Engineer: The target is a bacterial mRNA interferase: MVDYQWGVFWANLDPARGSEQAGVRPVLVVSVEEVNKVLPVLTVLSLTSLKEGRKIYPVEVFLPASETGLPRDSIAMAYQIRSIAKSRLGEKCGAIVSASLREQIRSAVKLYLDL

The starting antibody Fv, numbered sequentially along each chain, is: VH: EVQLVESGGGLVQPGGSLRLSCAASGFTFSSYEMNWVRQAPGKGLEWVGEIRSKNARYTTHYAESVKGRFTISRDDSKNSLYLQMNSLKTEDTAVYYCARLFPGFDRSRGYWDYDAPWGQGTTVTVSS VL: DIVMTQTPLSLSVTPGQPASISCKSSQSLKQENFGSLLNWVLQKPGQSPQRLIYEASKRDSGVPDRFSGSGSGTDFTLKISRVEAEDVGVYYCMQLLVPTTFGQGTKLEIK

Folding the sequences together gives this model.
């Protein structure tokens, strides 16, 4: 039994067009686990590292390394939502455990998708 | 209509303390990063610091000139921004502005809101 | 800290003539997935500052179209195609990466 939802995994986003969604990068699985179990695809948000001085937009969520187990402070980008094949997922590198943080991620996705 | 109204300025001696307030109205305060900016007499604008919104975990950042002496806080339930100023120096003499500098999300203002209102300022004078 | 350098620091312009103000940052102001975090702010005599341009080139609501911003990365320009008497004041560029910093200001006067 593999739990994908709320996990952060390394994912290979190649081949892709455009530089911002290509390469190996961390992604957060947001699709519901009941569907993750039966479909060959997942819905994810791409993450980026929190660089010094970076501003955090309303459709982004700050992910502290201390709360997620991620190797460094990160940002979830709701506007980088996409479906990917499960075969693109590599090793797990973190998780969103906090109910408060999960709700912030849901709110950012709702804001972006007008839900 | 969006309003930012600063208060709490006054005359204070070097080494003293003062607390500024900024009352916000006309927008969903909790959705916005808030800033303090100051202007010394006859000088340009200087950023004092920021306090970020909930999606950025309310983190604060300060200009080096005030770090360790000034503390920014907010009370989202009262739509209020605060600046606690300790160990005041004569070079802290300025008009202090409350400002929104970065976009927020606010359904009452058409969702993605880039407006950047400034208050009218409150004057702090630090002299013997 | 990112240093913002404005030139010129003072302009004296005949009404109806164009004006141009340069702003250079010591580091790139582009943030991933977004434009450059560069604003132009005007402070008219006796007034609070007001923003004219955000993201280097986007005009705020109510700002006349004679104002235009351009540039990206480290080099930015504010242009006024025809200066009017109401345009007097001090113009600042400012960058929004932390710590936020302002240029020195450019005082615009009418001849």
């Amino acid at each position: 039994m593999v739990d994908y939802q709320w996990g952060v995994f390394w994912a290979n986003l190649d081949p892709a067009r455009g530089s911002e969604q290509a390469g190996v990068r961390p992604v957060l699985v947001v699709s519901v686990e009941e569907v993750n179990k039966v479909l060959p695809v997942l819905t994810v948000l791409s993450l980026t590292s929190l660089k010094e001085g970076r501003k955090i937009y309303p459709v982004e969520v700050f992910l502290p390394a201390s709360e997620t187990g991620l190797p460094r402070d990160s940002i979830a980008m709701a506007y980088q939502i996409r479906s990917i094949a499960k075969s693109r997922l590599g090793e797990k590198c973190g998780a969103i455990v906090s109910a408060s943080l999960r709700e912030q991620i849901r709110s950012a996705v709702k804001l972006y998708l007008d839900l | 209509e969006v309003q930012l109204v600063e208060s709490g300025g006054g005359l204070v001696q070097p080494g003293g303390s003062l607390r500024l307030s900024c009352a916000a109205s006309g927008f969903t305060f909790s959705s916005y990063e808030m800033n303090w900016v100051r202007q010394a007499p006859g000088k340009g604008l200087e950023w004092v610091g920021e306090i970020r919104s909930k999606n950025a975990r309310y983190t604060t950042h300060y200009a080096e000139s005030v770090k360790g002496r000034f503390t920014i806080s907010r009370d989202d339930s009262k739509n209020s921004l605060y600046l606690q100023m300790n160990s005041l120096k004569t070079e802290d003499t300025a008009v202090y502005y409350c400002a929104r500098l970065f976009p927020g999300f606010d359904r009452s203002r058409g969702y993605w809101d880039y407006d950047a209102p400034w208050g009218q300022g409150t004057t702090v004078t630090v002299s013997s | 800290d990112i240093v913002m350098t404005q030139t010129p620091l003072s302009l004296s312009v005949t009404p109806g003539q164009p004006a141009s103000i340069s702003c250079k940052s010591s580091q790139s102001l582009k943030q991933e997935n977004f434009g450059s975090l560069l604003n132009w702010v005007l402070q008219k005599p006796g007034q609070s500052p007001q923003r004219l341009i955000y993201e280097a080139s986007k005009r705020d609501s109510g700002v006349p179209d004679r104002f235009s911003g351009s540039g990206s990365g480290t080099d930015f320009t504010l242009k006024i195609s025809r200066v009017e008497a109401e345009d007097v004041g001090v113009y600042y560029c400012m960058q929004l990466l932390v710590p936020t910093t302002f240029g020195q200001g450019t005082k615009l006067e009418i001849k």

Analyst: All structures and binding outcomes here are computer predictions rather than measurements.

Engineer: How do heavy asparagine 55 to leucine and heavy arginine 57 to tyrosine together affect binding?

Analyst: Predicted binding weakens. Heavy Leu55 rests against target Gln104 but loses the asparagine's hydrogen bonds to the target backbone at Tyr57, Glu60 and Phe62. Heavy Tyr57 trades a salt bridge with target Glu67 for a hydrogen bond. This trial alone cannot separate their effects.

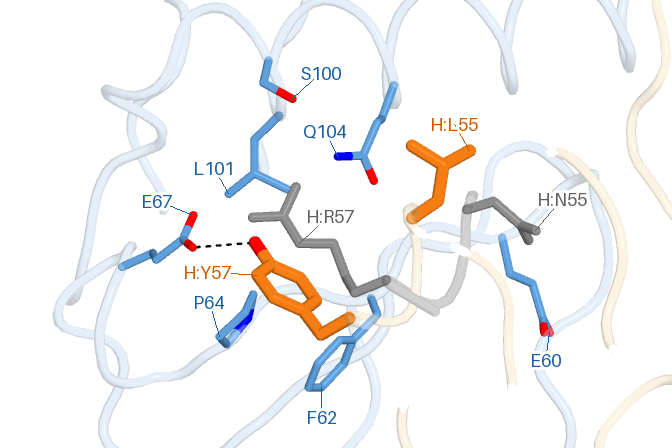
Heavy asparagine 55 to leucine and arginine 57 to tyrosine, with old side chains gray, new ones orange, and target residues including Glu60, Phe62 and Glu67 blue. Here and below, any dashes link polar atoms that lie close in one sampled model; the text goes by what most predictions agree on, which may be fewer bonds.

Engineer: Is light valine 98 to proline expected to increase affinity?

Analyst: No change is expected, so the baseline stays. Proline still touches target Gly53, but their backbone hydrogen bond disappears. New contacts elsewhere, including a bond from heavy Arg52 to that glycine, may compensate.

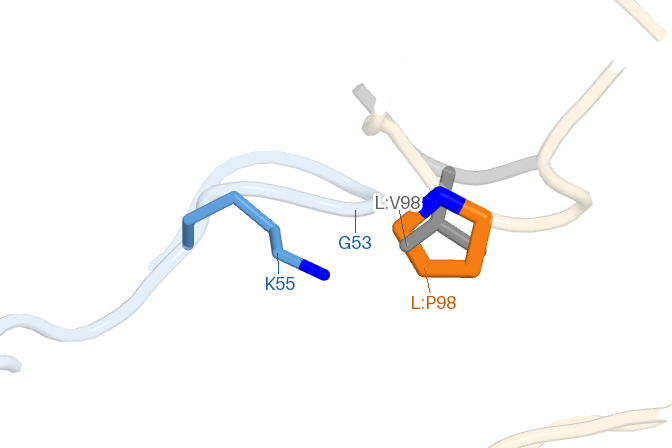
Light valine 98 to proline, with target Gly53 and Lys55.

Engineer: How does light leucine 37 to arginine compare with the baseline?

Analyst: It probably underperforms. Arginine gains a hydrogen bond to target Tyr57 but gives up leucine's packing against target Lys55. A positive charge may also be unwelcome near that lysine.

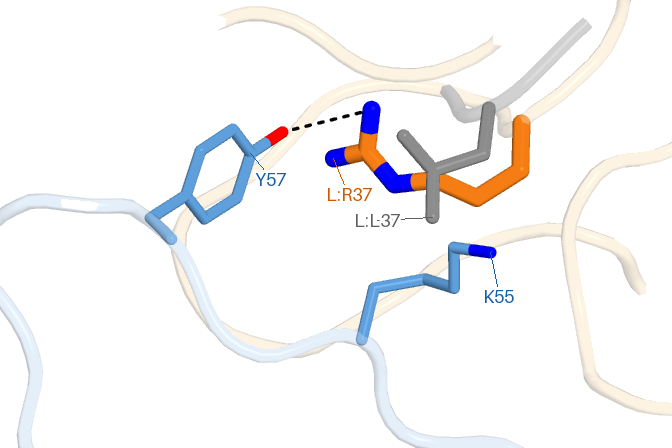
Light leucine 37 to arginine, with target Lys55 and Tyr57.

Engineer: What happens to binding with heavy asparagine 55 to aspartate and heavy phenylalanine 102 to asparagine?

Analyst: It is predicted to become far less favorable. In the baseline, heavy Asn55 bonds to the target backbone, and heavy Phe102 lies against target Lys55 and Tyr57. Losing that aromatic packing could be costly, but the variant cannot be placed reliably, and neither replacement is tested alone.

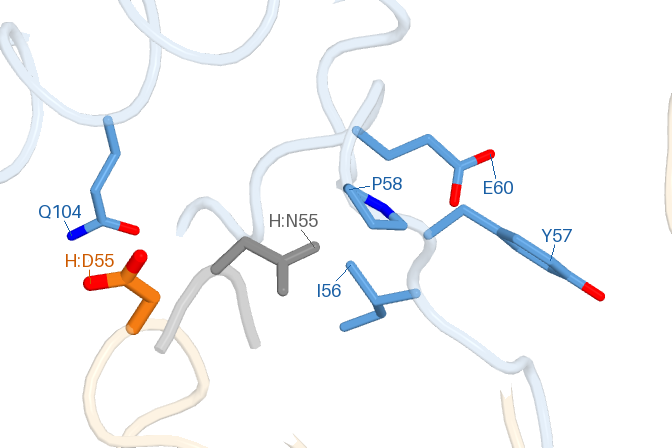
Heavy asparagine 55 to aspartate, with target Tyr57, Glu60 and Gln104.

Engineer: Should heavy glutamate 33 to tryptophan raise affinity?

Analyst: No, a large decrease is expected. The glutamate forms a salt bridge with target Lys55, which a bulky, neutral ring cannot supply. That is a plausible cause, though the new binding geometry is uncertain.

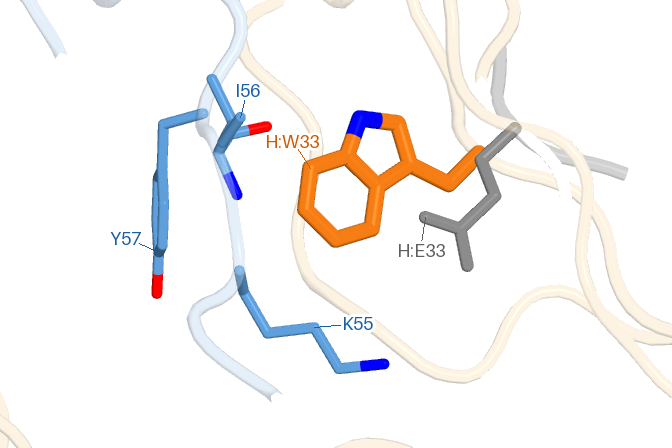
Heavy glutamate 33 to tryptophan, with target Lys55, Ile56 and Tyr57.

Engineer: How does heavy tyrosine 111 to arginine fare?

Analyst: It probably outperforms the baseline and is carried forward. Tyrosine only grazes target Asp114, and arginine makes no lasting contact, so direct contacts do not explain the gain. Longer-range attraction to that aspartate is one possibility.

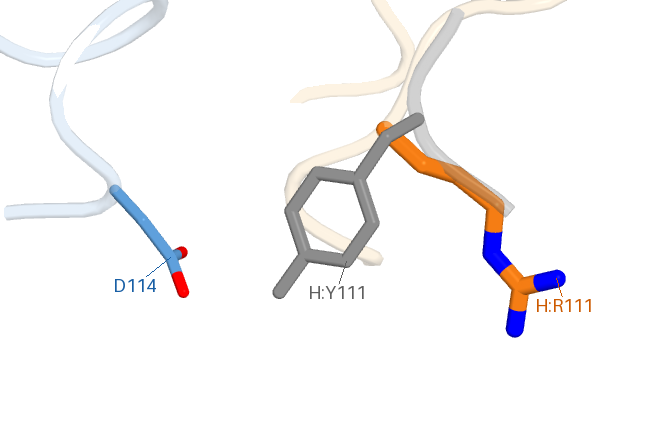
Heavy tyrosine 111 to arginine, with target Asp114.

Engineer: How does heavy arginine 57 to tyrosine alone affect binding?

Analyst: Predicted binding is about the same, and arginine stays. Both residues lie against target Phe62 and Pro64, and a hydrogen bond to target Glu67 replaces the salt bridge. This points to heavy Leu55 as the likelier problem in the first trial, although the baseline has since changed.

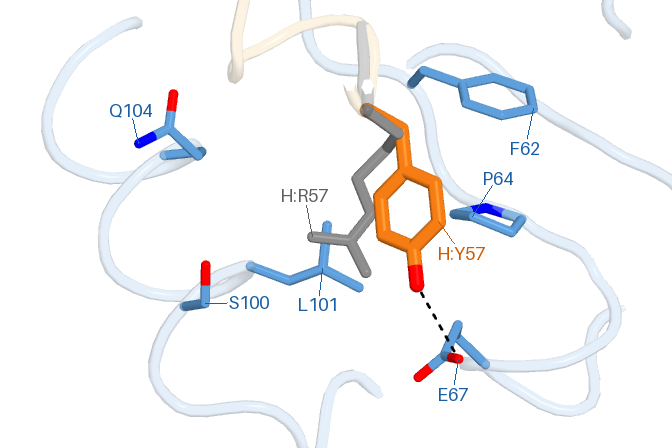
Heavy arginine 57 to tyrosine, with target Phe62, Pro64 and Glu67.

Engineer: Is higher affinity expected from light glutamine 31 to aspartate?

Analyst: No, a decrease is expected. Glutamine lies along target Arg54 and Lys55 and hydrogen-bonds to the lysine's backbone. Aspartate merely brushes target Tyr57. Its charge looks suited to this basic loop, but it is probably too short to keep those contacts.

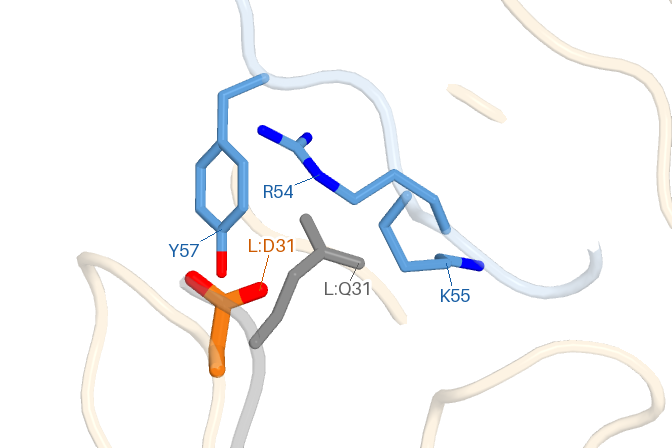
Light glutamine 31 to aspartate, with target Arg54, Lys55 and Tyr57.

Engineer: How does heavy arginine 57 to lysine, paired with light phenylalanine 34 to arginine, compare?

Analyst: The pair probably falls short of the baseline. Heavy Lys57 keeps the salt bridge to target Glu67 but loses contact with target Leu101. Light Arg34 gains a salt bridge to target Glu60, yet approaches the positive target Arg54 and swaps packing against target Tyr79 for a hydrogen bond. Repulsion or lost packing could outweigh the gains, and either replacement may be responsible.

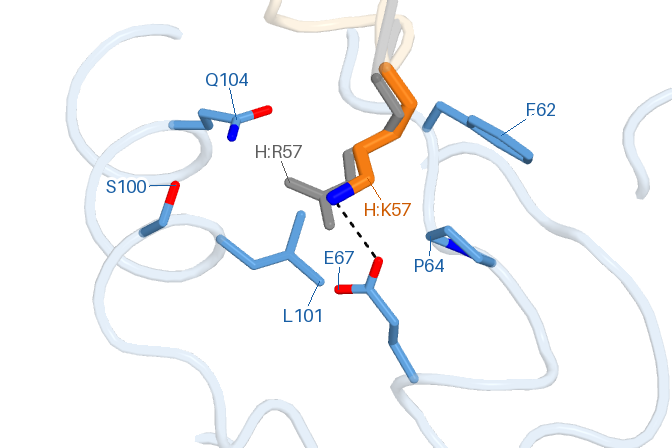
Heavy arginine 57 to lysine, with target Phe62, Glu67 and Leu101.

Engineer: What does heavy alanine 56 to asparagine do to binding?

Analyst: Predicted binding strengthens, making this the baseline. Both residues touch target Ile56. Heavy Phe102 now meets that isoleucine too, while heavy Asn55 settles against target Gln104 and loses its bonds to the backbone of target Tyr57 and Glu60. Those bonds appear dispensable, but the source of the gain is unclear.

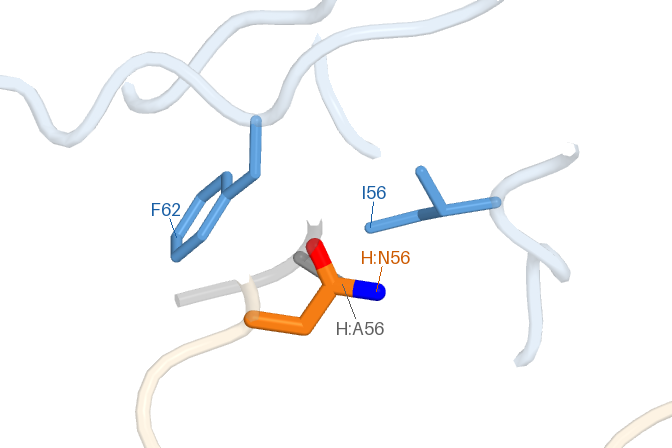
Heavy alanine 56 to asparagine, with target Ile56 and Phe62.

Engineer: Should heavy tryptophan 112 to isoleucine with light lysine 58 to asparagine increase affinity?

Analyst: Yes, an increase is expected, and both join the baseline. Heavy Ile112 keeps tryptophan's hydrophobic contacts with target Pro58 and Leu111 but drops those with target Tyr57 and Val59. Light position 58 has no persistent contact before or after. The contacts offer no clear explanation, and neither replacement can be credited alone.

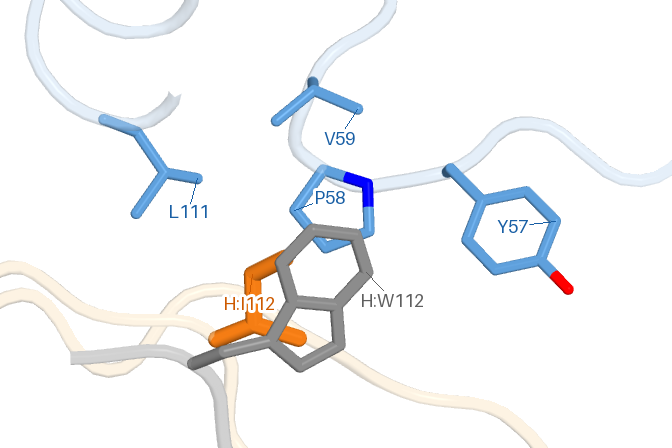
Heavy tryptophan 112 to isoleucine, with target Tyr57, Pro58, Val59 and Leu111.

Engineer: How do heavy phenylalanine 105 to tyrosine and light phenylalanine 34 to isoleucine fare together?

Analyst: They probably match the baseline and are not kept. Heavy Tyr105 still meets target Leu111. Light Ile34 loses target Glu60 but holds target Tyr57 and Tyr79, suggesting that a nonaromatic hydrophobic side chain can serve there.

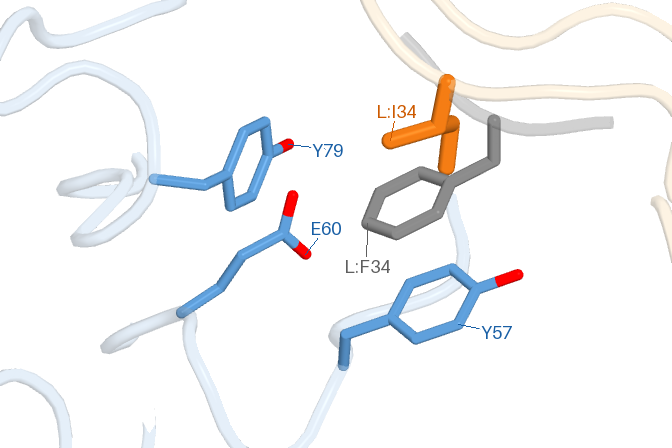
Light phenylalanine 34 to isoleucine, with target Tyr57, Glu60 and Tyr79.

Engineer: How is binding affected by light phenylalanine 34 to tryptophan?

Analyst: It is essentially unaffected in the prediction, so phenylalanine stays. Tryptophan keeps contact with target Tyr57 and Tyr79, reaches target Val59, and hydrogen-bonds to target Glu60 and Tyr79. The new bonds may only repay the cost of displacing water.

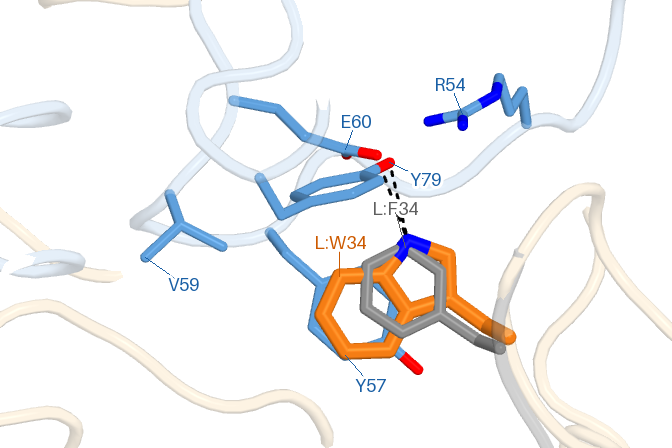
Light phenylalanine 34 to tryptophan, with target Tyr57, Val59, Glu60 and Tyr79.

Engineer: Is heavy phenylalanine 105 to serine expected to improve affinity?

Analyst: No change is expected, and the baseline stands. The ring rests on target Leu111, whereas serine only skims that residue and target Pro58. This packing apparently contributes little.

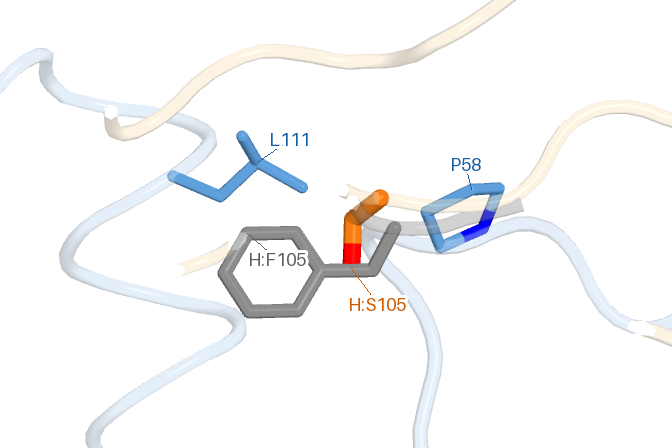
Heavy phenylalanine 105 to serine, with target Pro58 and Leu111.

Engineer: How does heavy glycine 110 to tryptophan compare with the baseline?

Analyst: It probably performs about as well, and glycine stays. Glycine hardly reaches target Leu111, while tryptophan lies against target Ser107 and Lys110. These polar neighbors may offer a large hydrophobic ring little reward.

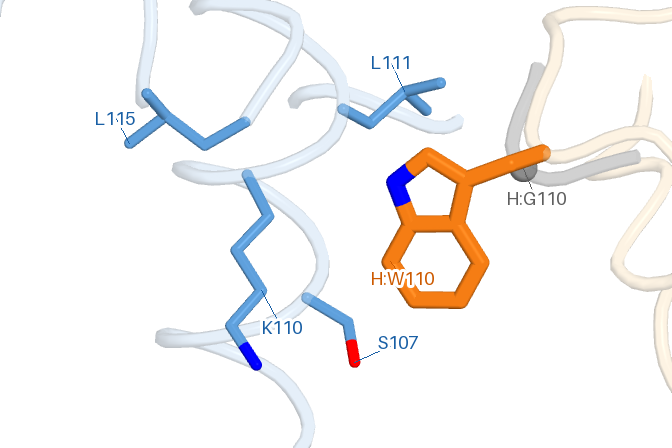
Heavy glycine 110 to tryptophan, with target Ser107, Lys110 and Leu111.

Engineer: Which design ranks best overall?

Analyst: The one combining heavy alanine 56 to asparagine, heavy tyrosine 111 to arginine, heavy tryptophan 112 to isoleucine and light lysine 58 to asparagine. Its predicted binding is far better than the start's, and its interface is modeled with confidence.

Its sequence is: VH: EVQLVESGGGLVQPGGSLRLSCAASGFTFSSYEMNWVRQAPGKGLEWVGEIRSKNNRYTTHYAESVKGRFTISRDDSKNSLYLQMNSLKTEDTAVYYCARLFPGFDRSRGRIDYDAPWGQGTTVTVSS VL: DIVMTQTPLSLSVTPGQPASISCKSSQSLKQENFGSLLNWVLQKPGQSPQRLIYEASNRDSGVPDRFSGSGSGTDFTLKISRVEAEDVGVYYCMQLLVPTTFGQGTKLEIK

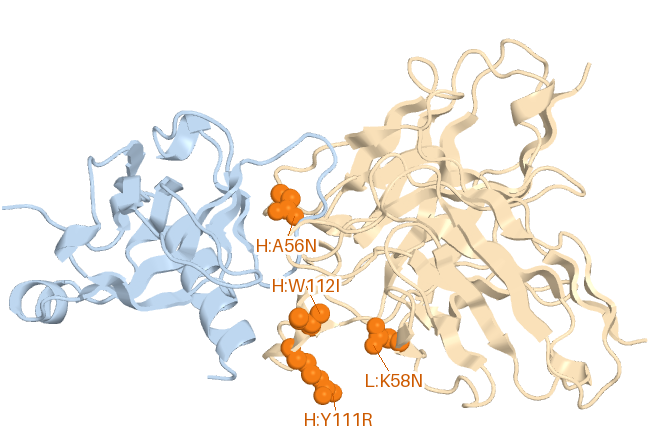
The whole final complex, with the target pale blue, the binder pale orange, and side chains that differ from the start as orange spheres.

Engineer: What does this target want from a binder?

Analyst: The predictions favor surrounding the target loop at Lys55 and Tyr57. Acidic heavy Glu33 and Glu50 pair with the lysine's charge, hydrophobic heavy Phe102 and light Leu37 lie against it, and light Gln31 reaches its backbone. Light position 34 suits a hydrophobic side chain against target Tyr57 and Tyr79. Heavy position 57 accepts arginine or tyrosine, each covering target Phe62 while bonding to target Glu67.

They also favor heavy Asn56, heavy Arg111, and heavy Ile112 together with light Asn58, for less certain reasons. Heavy positions 105 and 110 appear tolerant, and added contact alone does not ensure a gain.

The predictions argue against a bulky neutral residue at heavy 33, arginine at light 37 and a short acid at light 31. Paired replacements suggest more tentative caution about replacing heavy Asn55 or Phe102, or putting a positive charge at light 34, near target Arg54.